# Antibody Fv design against the tRNA methyltransferase TrmO

The target is TrmO, the tRNA (N6-threonylcarbamoyladenosine(37)-N6)-methyltransferase of Desulforhopalus sp. IMCC35007; the sequence used may cover just one domain.

Target sequence: MERPQLDIIGVVHDDIKHRKDAPKNYSESRHTGVLEIYSQYTEGIRDIVAGQTIVVLFWFHKSARDVLTVYPRGDQSKGLRGVFSTRSPARPNPIAISELEVCSVEGNFLKVVGLDVLDGTPIVDIKKKID

Starting Fv: VH: QVQLVQSGAEVKKPGASVKVSCKASGYNISKYPISWVRQAPGQGLEWMGVIFPFDLTKYAQKLQGRVTMTTDTSTSTAYMELRSLRSDDTAVYYCARRPPLELDVWGQGTTVTVSS VL: DIQMTQSPSSLSASVGDRVTITCRASEDIDEDLSWYQQKPGKAPKLLIYAADNLQTGVPSRFSGSGSGTDFTLTISSLQPEDFATYYCQQNFPKSTFGQGTKLEIK

Co-folded model of the target and the binder:
């Protein structure tokens, strides 16, 4: 079986360069940002409107992919954990997931709340939130 | 038809500021980012920054702190302000509409000359 | 920041020649590359976007190819109106242009 390939469908725009550089009250996860969806995928966002919650999958392309254990949050005092019991980006497929509230939609751009990823993070999928 | 029309040429002294306007017609300015690009005499194109929908901005590192990009949707106009001008800021300044990954429509350019 | 290096810096060619201009990115930019034509005293004009997509209204003698770090703009049969400077641009996450390639018609 050949390995599956992901298409990058868009990119995150926000003012987060490094997590430690975020404003102190940023930790409440109410940070806003903009998702840019590339033109060939415009039909895929046609029904997304303000007020919805969407599930967004990101690709952390710079994360280590040959790691199966990590220290949780880098804290060596907690011992090693298997990556599939963590949200660590260091994993065989560095896919991150977030639930984001859509504030507004303009063209290929979605203004969202709840971002906690760096500026320039690739987007690989968007799904409807299922109750 | 989609069109970007820029303000006229400016002559400035070192230390002053310049604010170039870019009026859009034929589309909704709030749906597309506007990039700003400059070109010094005899030189190549230099990206300055971009303003996205919802007023999110990104600037070239060398200009960070000296440049501000804004839009006024009520007048369909984008603005680029460059402060603390130096002689090496002498250039033609362009605005361009940015669909994802390209600059498809350009303004005619605004010549800014900085001399003492 | 990503650096874009164009080759050659200048080029002389005759009408009817096939012309090739290359652009190399300092890191993998996938297909996020566009090509522009600029004539003296004029604003740049978009030719190719997303590496190989021809912009509407651009003659079919222009084509683009490449992915990753190495990209090529080709003019299959040079015309007199193709005398210009050509720029590549990447747009991820901040943008940079190549230094330009000046094409002179001999």
């Amino acid at each position: 079986m050949e390995r599956p390939q992901l298409d990058i469908i868009g990119v995150v725009h926000d003012d987060i360069k490094h997590r430690k550089d975020a404003p102190k009250n940023y930790s409440e996860s109410r940070h806003t940002g903009v998702l840019e969806i590339y033109s060939q995928y415009t039909e895929g966002i046609r029904d997304i409107v303000a007020g919805q919650t969407i599930v967004v999958l990101f690709w952390f392309h710079k994360s280590a992919r040959d790691v199966l254990t990590v220290y949780p949050r880098g804290d060596q005092s907690k011992g090693l954990r298997g990556v599939f019991s963590t949200r660590s980006p260091a994993r065989p497929n560095p896919i991150a997931i977030s639930e984001l509230e859509v504030c507004s939609v303009e063209g290929n751009f979605l203004k969202v709340v709840g971002l906690d990823v760096l500026d320039g993070t690739p987007i690989v999928d968007i799904k409807k939130k299922i109750d | 038809q989609v069109q970007l029309v820029q303000s006229g040429a400016e002559v400035k002294k070192p230390g002053a500021s310049v604010k170039v306007s870019c009026k859009a017609s034929g589309y909704n300015i709030s749906k597309y980012p506007i990039s700003w690009v400059r070109q010094a005499p005899g030189q190549g194109l230099e990206w300055m920054g971009v303003i996205f929908p919802f007023d999110l901005t990104k600037y070239a590192q060398k200009l960070q702190g000296r440049v501000t990009m804004t839009t006024d949707t009520s007048t369909s106009t984008a603005y680029m302000e460059l402060r603390s001008l130096r002689s090496d800021d002498t250039a033609v300044y362009y605005c361009a509409r940015r669909p994802p990954l390209e600059l498809d429509v350009w303004g005619q350019g605004t010549t800014v000359t900085v001399s003492s | 920041d990503i650096q874009m290096t164009q080759s050659p810096s200048s080029l002389s060619a005759s009408v009817g020649d096939r012309v090739t201009i290359t652009c190399r990115a300092s890191e993998d930019i996938d297909e996020d590359l566009s090509w522009y034509q600029q004539k003296p005293g004029k604003a740049p004009k978009l030719l190719i976007y997303a590496a190989d997509n021809l912009q509407t209204g651009v003659p079919s003698r222009f084509s683009g190819s490449g992915s990753g770090t190495d990209f090529t703009l080709t003019i299959s049969s040079l015309q007199p109106e193709d005398f210009a400077t050509y720029y590549c641009q990447q747009n991820f996450p901040k943008s940079t242009f190549g230094q330009g390639t000046k094409l002179e018609i001999k």

The site is a set of strands and adjoining loops. Its strands carry His13, Val34, Glu36, Ser104 to Glu106, Phe109 and Lys111, and its loops include Tyr38, Gly107 and Asp119. The starting Fv meets it mostly through the VH CDRs.

Numbering is sequential along each chain. Binder residues are marked VH or VL, and unmarked residues are the target's. All structures and binding outcomes here come from computation, and none has been measured.

## 1. VH F52K and P53R

With VH F52K and P53R, the variant is predicted to bind far worse than the starting design, which remains the running best. In the original CDR-H2, VH Phe52 lies against His13 and Phe109, and VH Pro53 also touches Phe109. The variant cannot be placed reliably on the target. Long, charged side chains are probably poor partners for these rings, though the effects of the two changes cannot be separated.

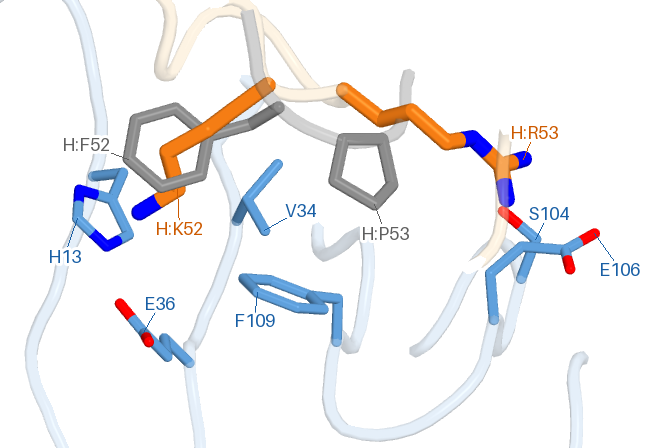
VH F52K and P53R laid onto the earlier pose near His13 and Phe109, with old side chains gray, new ones orange and target residues blue. Dashes in these pictures mark polar contacts in a single prediction; a bond that most other predictions lack is treated as absent in the text.

## 2. VH F54I

VH F54I scores far below the running best and is dropped. VH Phe54, in CDR-H2, spreads across Val34, Ser104, Val105, Glu106, Phe109 and Lys111, whereas with isoleucine no dependable binding geometry emerges. Both residues are hydrophobic, so the patch seems to need more than nonpolar character, perhaps the reach and flat face of a ring.

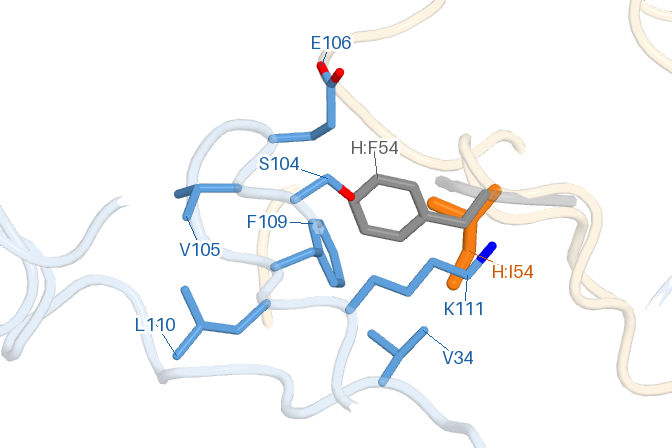
VH F54I beside Val34, Glu106, Phe109 and Lys111.

## 3. VH P100D

The modelled interaction gets stronger with VH P100D, and this variant becomes the running best. The CDR-H3 proline rested against Tyr38. The aspartate instead meets Ser39 and hydrogen-bonds to both its side chain and its backbone. It also brings a negative charge close to Glu36, but the new bonds appear to outweigh that repulsion.

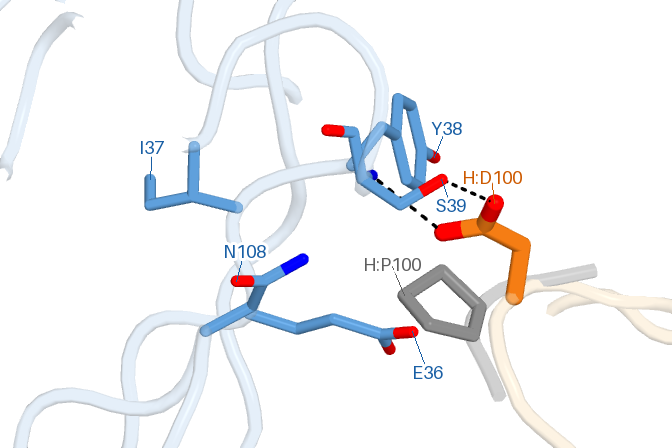
VH P100D with Glu36, Tyr38 and Ser39.

## 4. VL P93G

VL P93G ranks about level with the running best and is not kept. Neither proline nor glycine at this CDR-L3 position makes lasting contact with the target, and the extra backbone freedom of glycine has no evident effect.

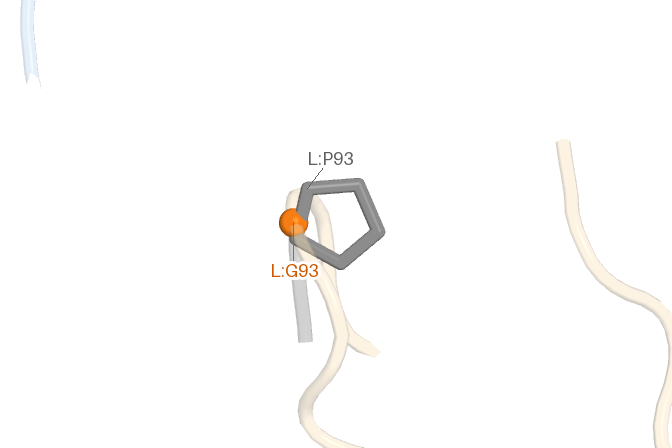
VL P93G, with no target residue close enough to be drawn.

## 5. VH P53F

The variant carrying VH P53F is predicted to bind much more weakly, so the running best stands. VH Pro53 sits against Phe109, and a phenylalanine might seem a natural partner for that ring, yet the complex no longer takes a well-defined form. Proline may fit a tight space or hold CDR-H2 in a shape that presents the aromatic residues on either side.

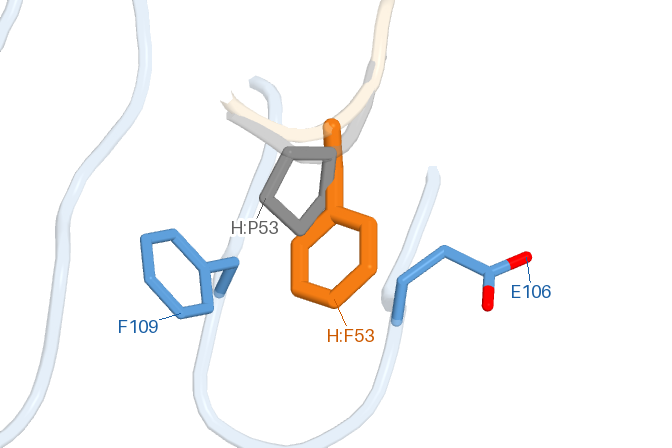
VH P53F next to Glu106 and Phe109.

## 6. VH F54E

VH F54E ranks far lower than the running best and is discarded. The phenylalanine covers the strand patch, here including Leu110, while the glutamate variant has no trustworthy placement. A carboxylate could in principle pair with Lys111, but it would also face Val34, Phe109 and the acidic Glu106. Together with the isoleucine result, this suggests that the ring itself matters.

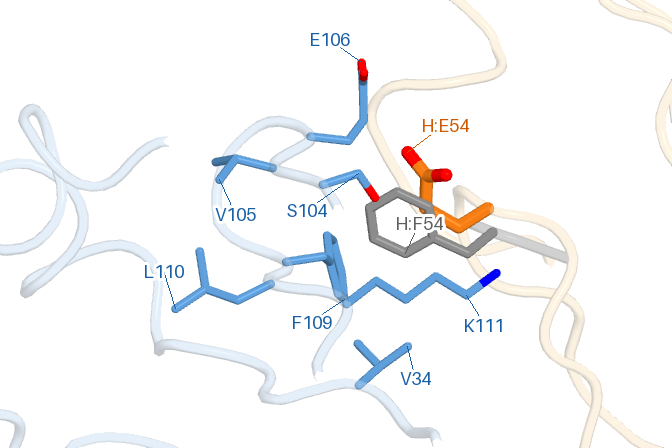
VH F54E among Val34, Glu106, Phe109, Leu110 and Lys111.

## 7. VH K31H and L101H

Together, VH K31H and L101H score above the running best, and both are carried forward. In CDR-H1, VH Lys31 touched only Gly107, whereas the histidine also reaches Glu106. In CDR-H3, VH Leu101 has no persistent contact in the previous best, but the histidine leans on Tyr38 and hydrogen-bonds to it. VH Asp100 gains contact with Tyr38 too. Histidine combines a flat ring with polar nitrogens, which plausibly suits both spots, although either change could account for the gain.

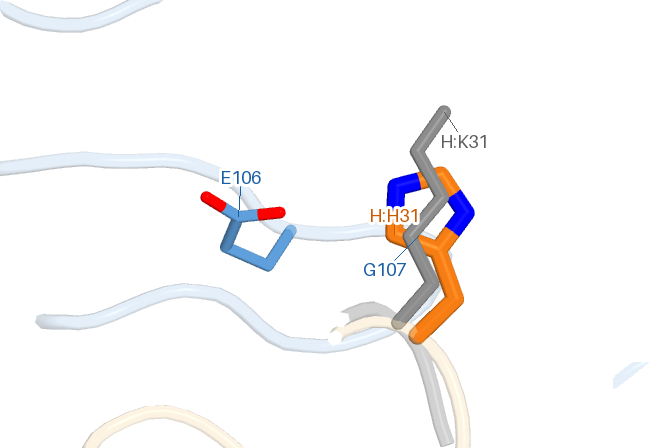
VH K31H beside Glu106 and Gly107.

## 8. VH H31L and P53K

Combining VH H31L with P53K makes the modelled interaction far weaker, and neither is retained. The changes replace the histidine at Glu106 and Gly107 and the proline at Phe109, and the position of the Fv becomes uncertain. Losing the proline is the likelier cause, given the effect of VH P53F alone, but the leucine may contribute.

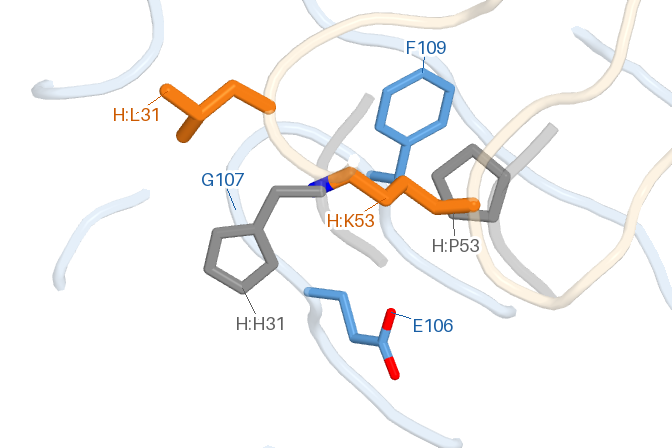
VH P53K and H31L near Glu106, Gly107 and Phe109.

## 9. VH P33L and VL F92A

With VH P33L and VL F92A, the design is predicted to bind worse, leaving the running best unchanged. The CDR-H1 leucine still touches Phe109, as the proline did. In CDR-L3, alanine gives up the contacts of VL Phe92 with Val11 and Gly120. Elsewhere, VH His31 loses touch with Glu106, and VL Lys94 comes near the similarly charged Lys17. Lost packing, a shifted CDR-H1 or charge repulsion could each play a part.

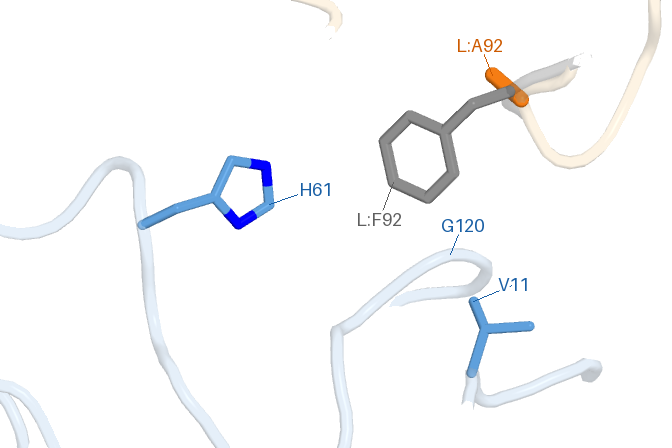
VL F92A with Val11, His61 and Gly120.

## 10. VH P99L and VL D32N

The pair VH P99L and VL D32N ranks higher and becomes the running best. In CDR-H3, VH Pro99 only grazed Glu36, and the leucine only grazes Ser39. VL position 32, in CDR-L1, stays clear of the target with either residue. The contacts do not explain this improvement.

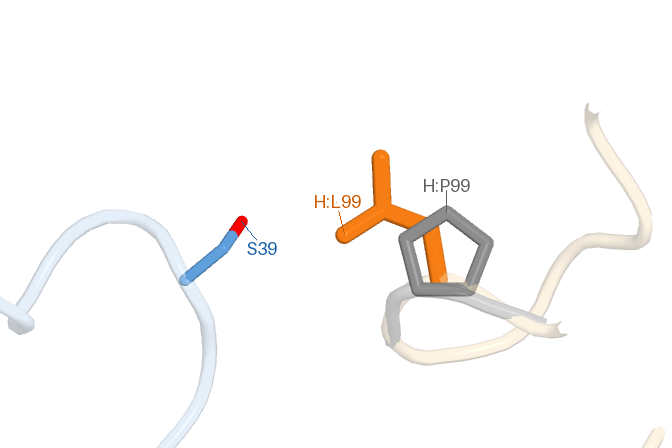
VH P99L near Ser39.

## 11. VH I34M

Predicted binding is essentially unchanged by VH I34M, so isoleucine stays. Neither side chain at this CDR-H1 position engages the target, and swapping one hydrophobic residue for another appears to be tolerated.

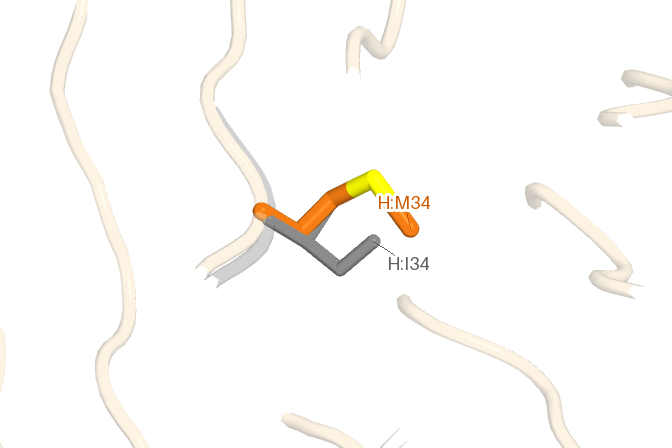
VH I34M, with no target residue near enough to be shown.

## 12. VH P53G, F54Q and R98K with VL F92Y

The variant with VH P53G, F54Q and R98K and VL F92Y scores far below the running best and is set aside. It alters the CDR-H2 pair covering Phe109 and its neighbours, the CDR-H3 arginine that forms a salt bridge with Glu36, and the CDR-L3 ring against Val11 and Gly120. No convincing complex results. Earlier single changes make VH positions 53 and 54 the main suspects, so little can be concluded about the two conservative swaps.

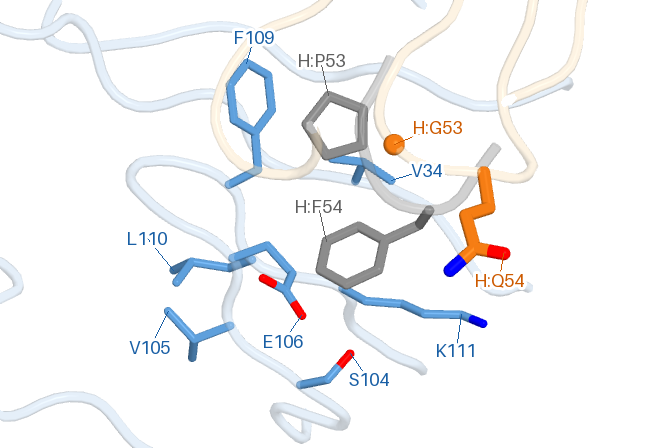
VH F54Q and P53G laid onto the earlier pose near Val34, Glu106, Phe109 and Lys111.

## 13. VH E102R with VL F92E, P93G and K94Y

With VH E102R and VL F92E, P93G and K94Y, the Fv is predicted to bind more tightly, and all four changes enter the running best. In CDR-L3, VL Lys94 had no stable contact, while the tyrosine hydrogen-bonds to Lys17. VL Gly93 brushes His13, and VL Glu92 gives up the packing against Val11 and Gly120. VH position 102, in CDR-H3, stays off the target before and after, and VH Leu56 regains contact with Val34.

Offering Lys17 a hydroxyl in place of another positive charge is a plausible source of the gain, but no variant isolates it. VL P93G was neutral alone in an earlier background. The result also shows that VL Phe92 is dispensable in this combination.

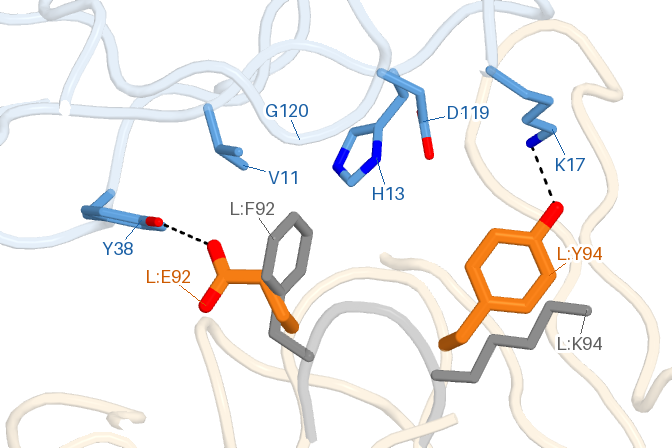
VL F92E and K94Y with Val11, His13, Lys17 and Gly120.

## 14. VH S30T and D100P

The modelled interaction gets weaker with VH S30T and D100P, and the running best is retained. The CDR-H1 threonine keeps the serine's hydrogen bond to Glu106. The restored proline touches Tyr38 but cannot make the aspartate's hydrogen bonds to Ser39, and VH His101 loses its packing against Tyr38. Since VH P100D helped on its own, its reversal probably explains the decline, even though it removes the repulsion with Glu36.

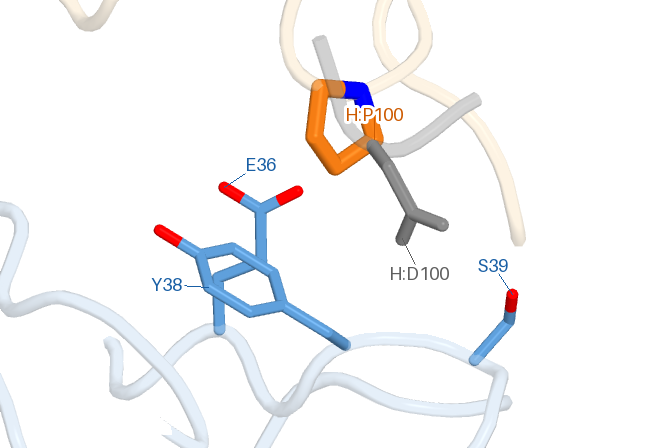
VH D100P with Glu36, Tyr38 and Ser39.

## The final design and what the target favors

The best design overall is variant 13, which is predicted to bind far better than the start and has a confidently modelled interface. It carries VH K31H, P99L, P100D, L101H and E102R, and VL D32N, F92E, P93G and K94Y.

Final Fv: VH: QVQLVQSGAEVKKPGASVKVSCKASGYNISHYPISWVRQAPGQGLEWMGVIFPFDLTKYAQKLQGRVTMTTDTSTSTAYMELRSLRSDDTAVYYCARRLDHRLDVWGQGTTVTVSS VL: DIQMTQSPSSLSASVGDRVTITCRASEDIDENLSWYQQKPGKAPKLLIYAADNLQTGVPSRFSGSGSGTDFTLTISSLQPEDFATYYCQQNEGYSTFGQGTKLEIK

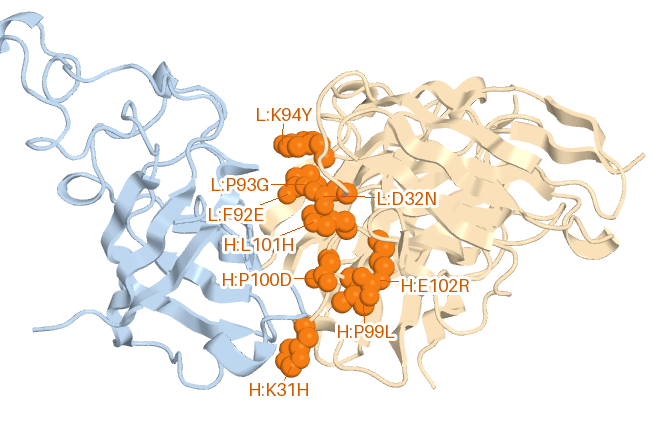
The final complex, with the target pale blue, the binder pale orange and side chains that differ from the start as orange spheres.

The predictions favor a ring-rich core around Phe109. VH Phe54 covers the strand patch, with VH Phe52, Pro53 and Pro33 also against Phe109 and VH Leu56 against His13 and Val34. VH Lys58 pairs with Asp119, and VH Arg98 with Glu36. These salt bridges persist from start to finish, though neither is tested alone.

Around that core, the predictions favor polar side chains that meet specific partners. The clearest case is aspartate at VH 100, bonding to Ser39. Histidines at VH 31 and 101, against Glu106 and Tyr38, and tyrosine at VL 94, bonding to Lys17, are supported only in combination with other changes. A small hydroxyl residue at VH 30 maintains a hydrogen bond to Glu106.

The predictions argue against returning VH 100 to proline and, more tentatively, against a positive charge near Lys17. Above all, they disfavor replacing VH Pro53 or Phe54: every variant that does so ranks far lower, even when the new residue is hydrophobic.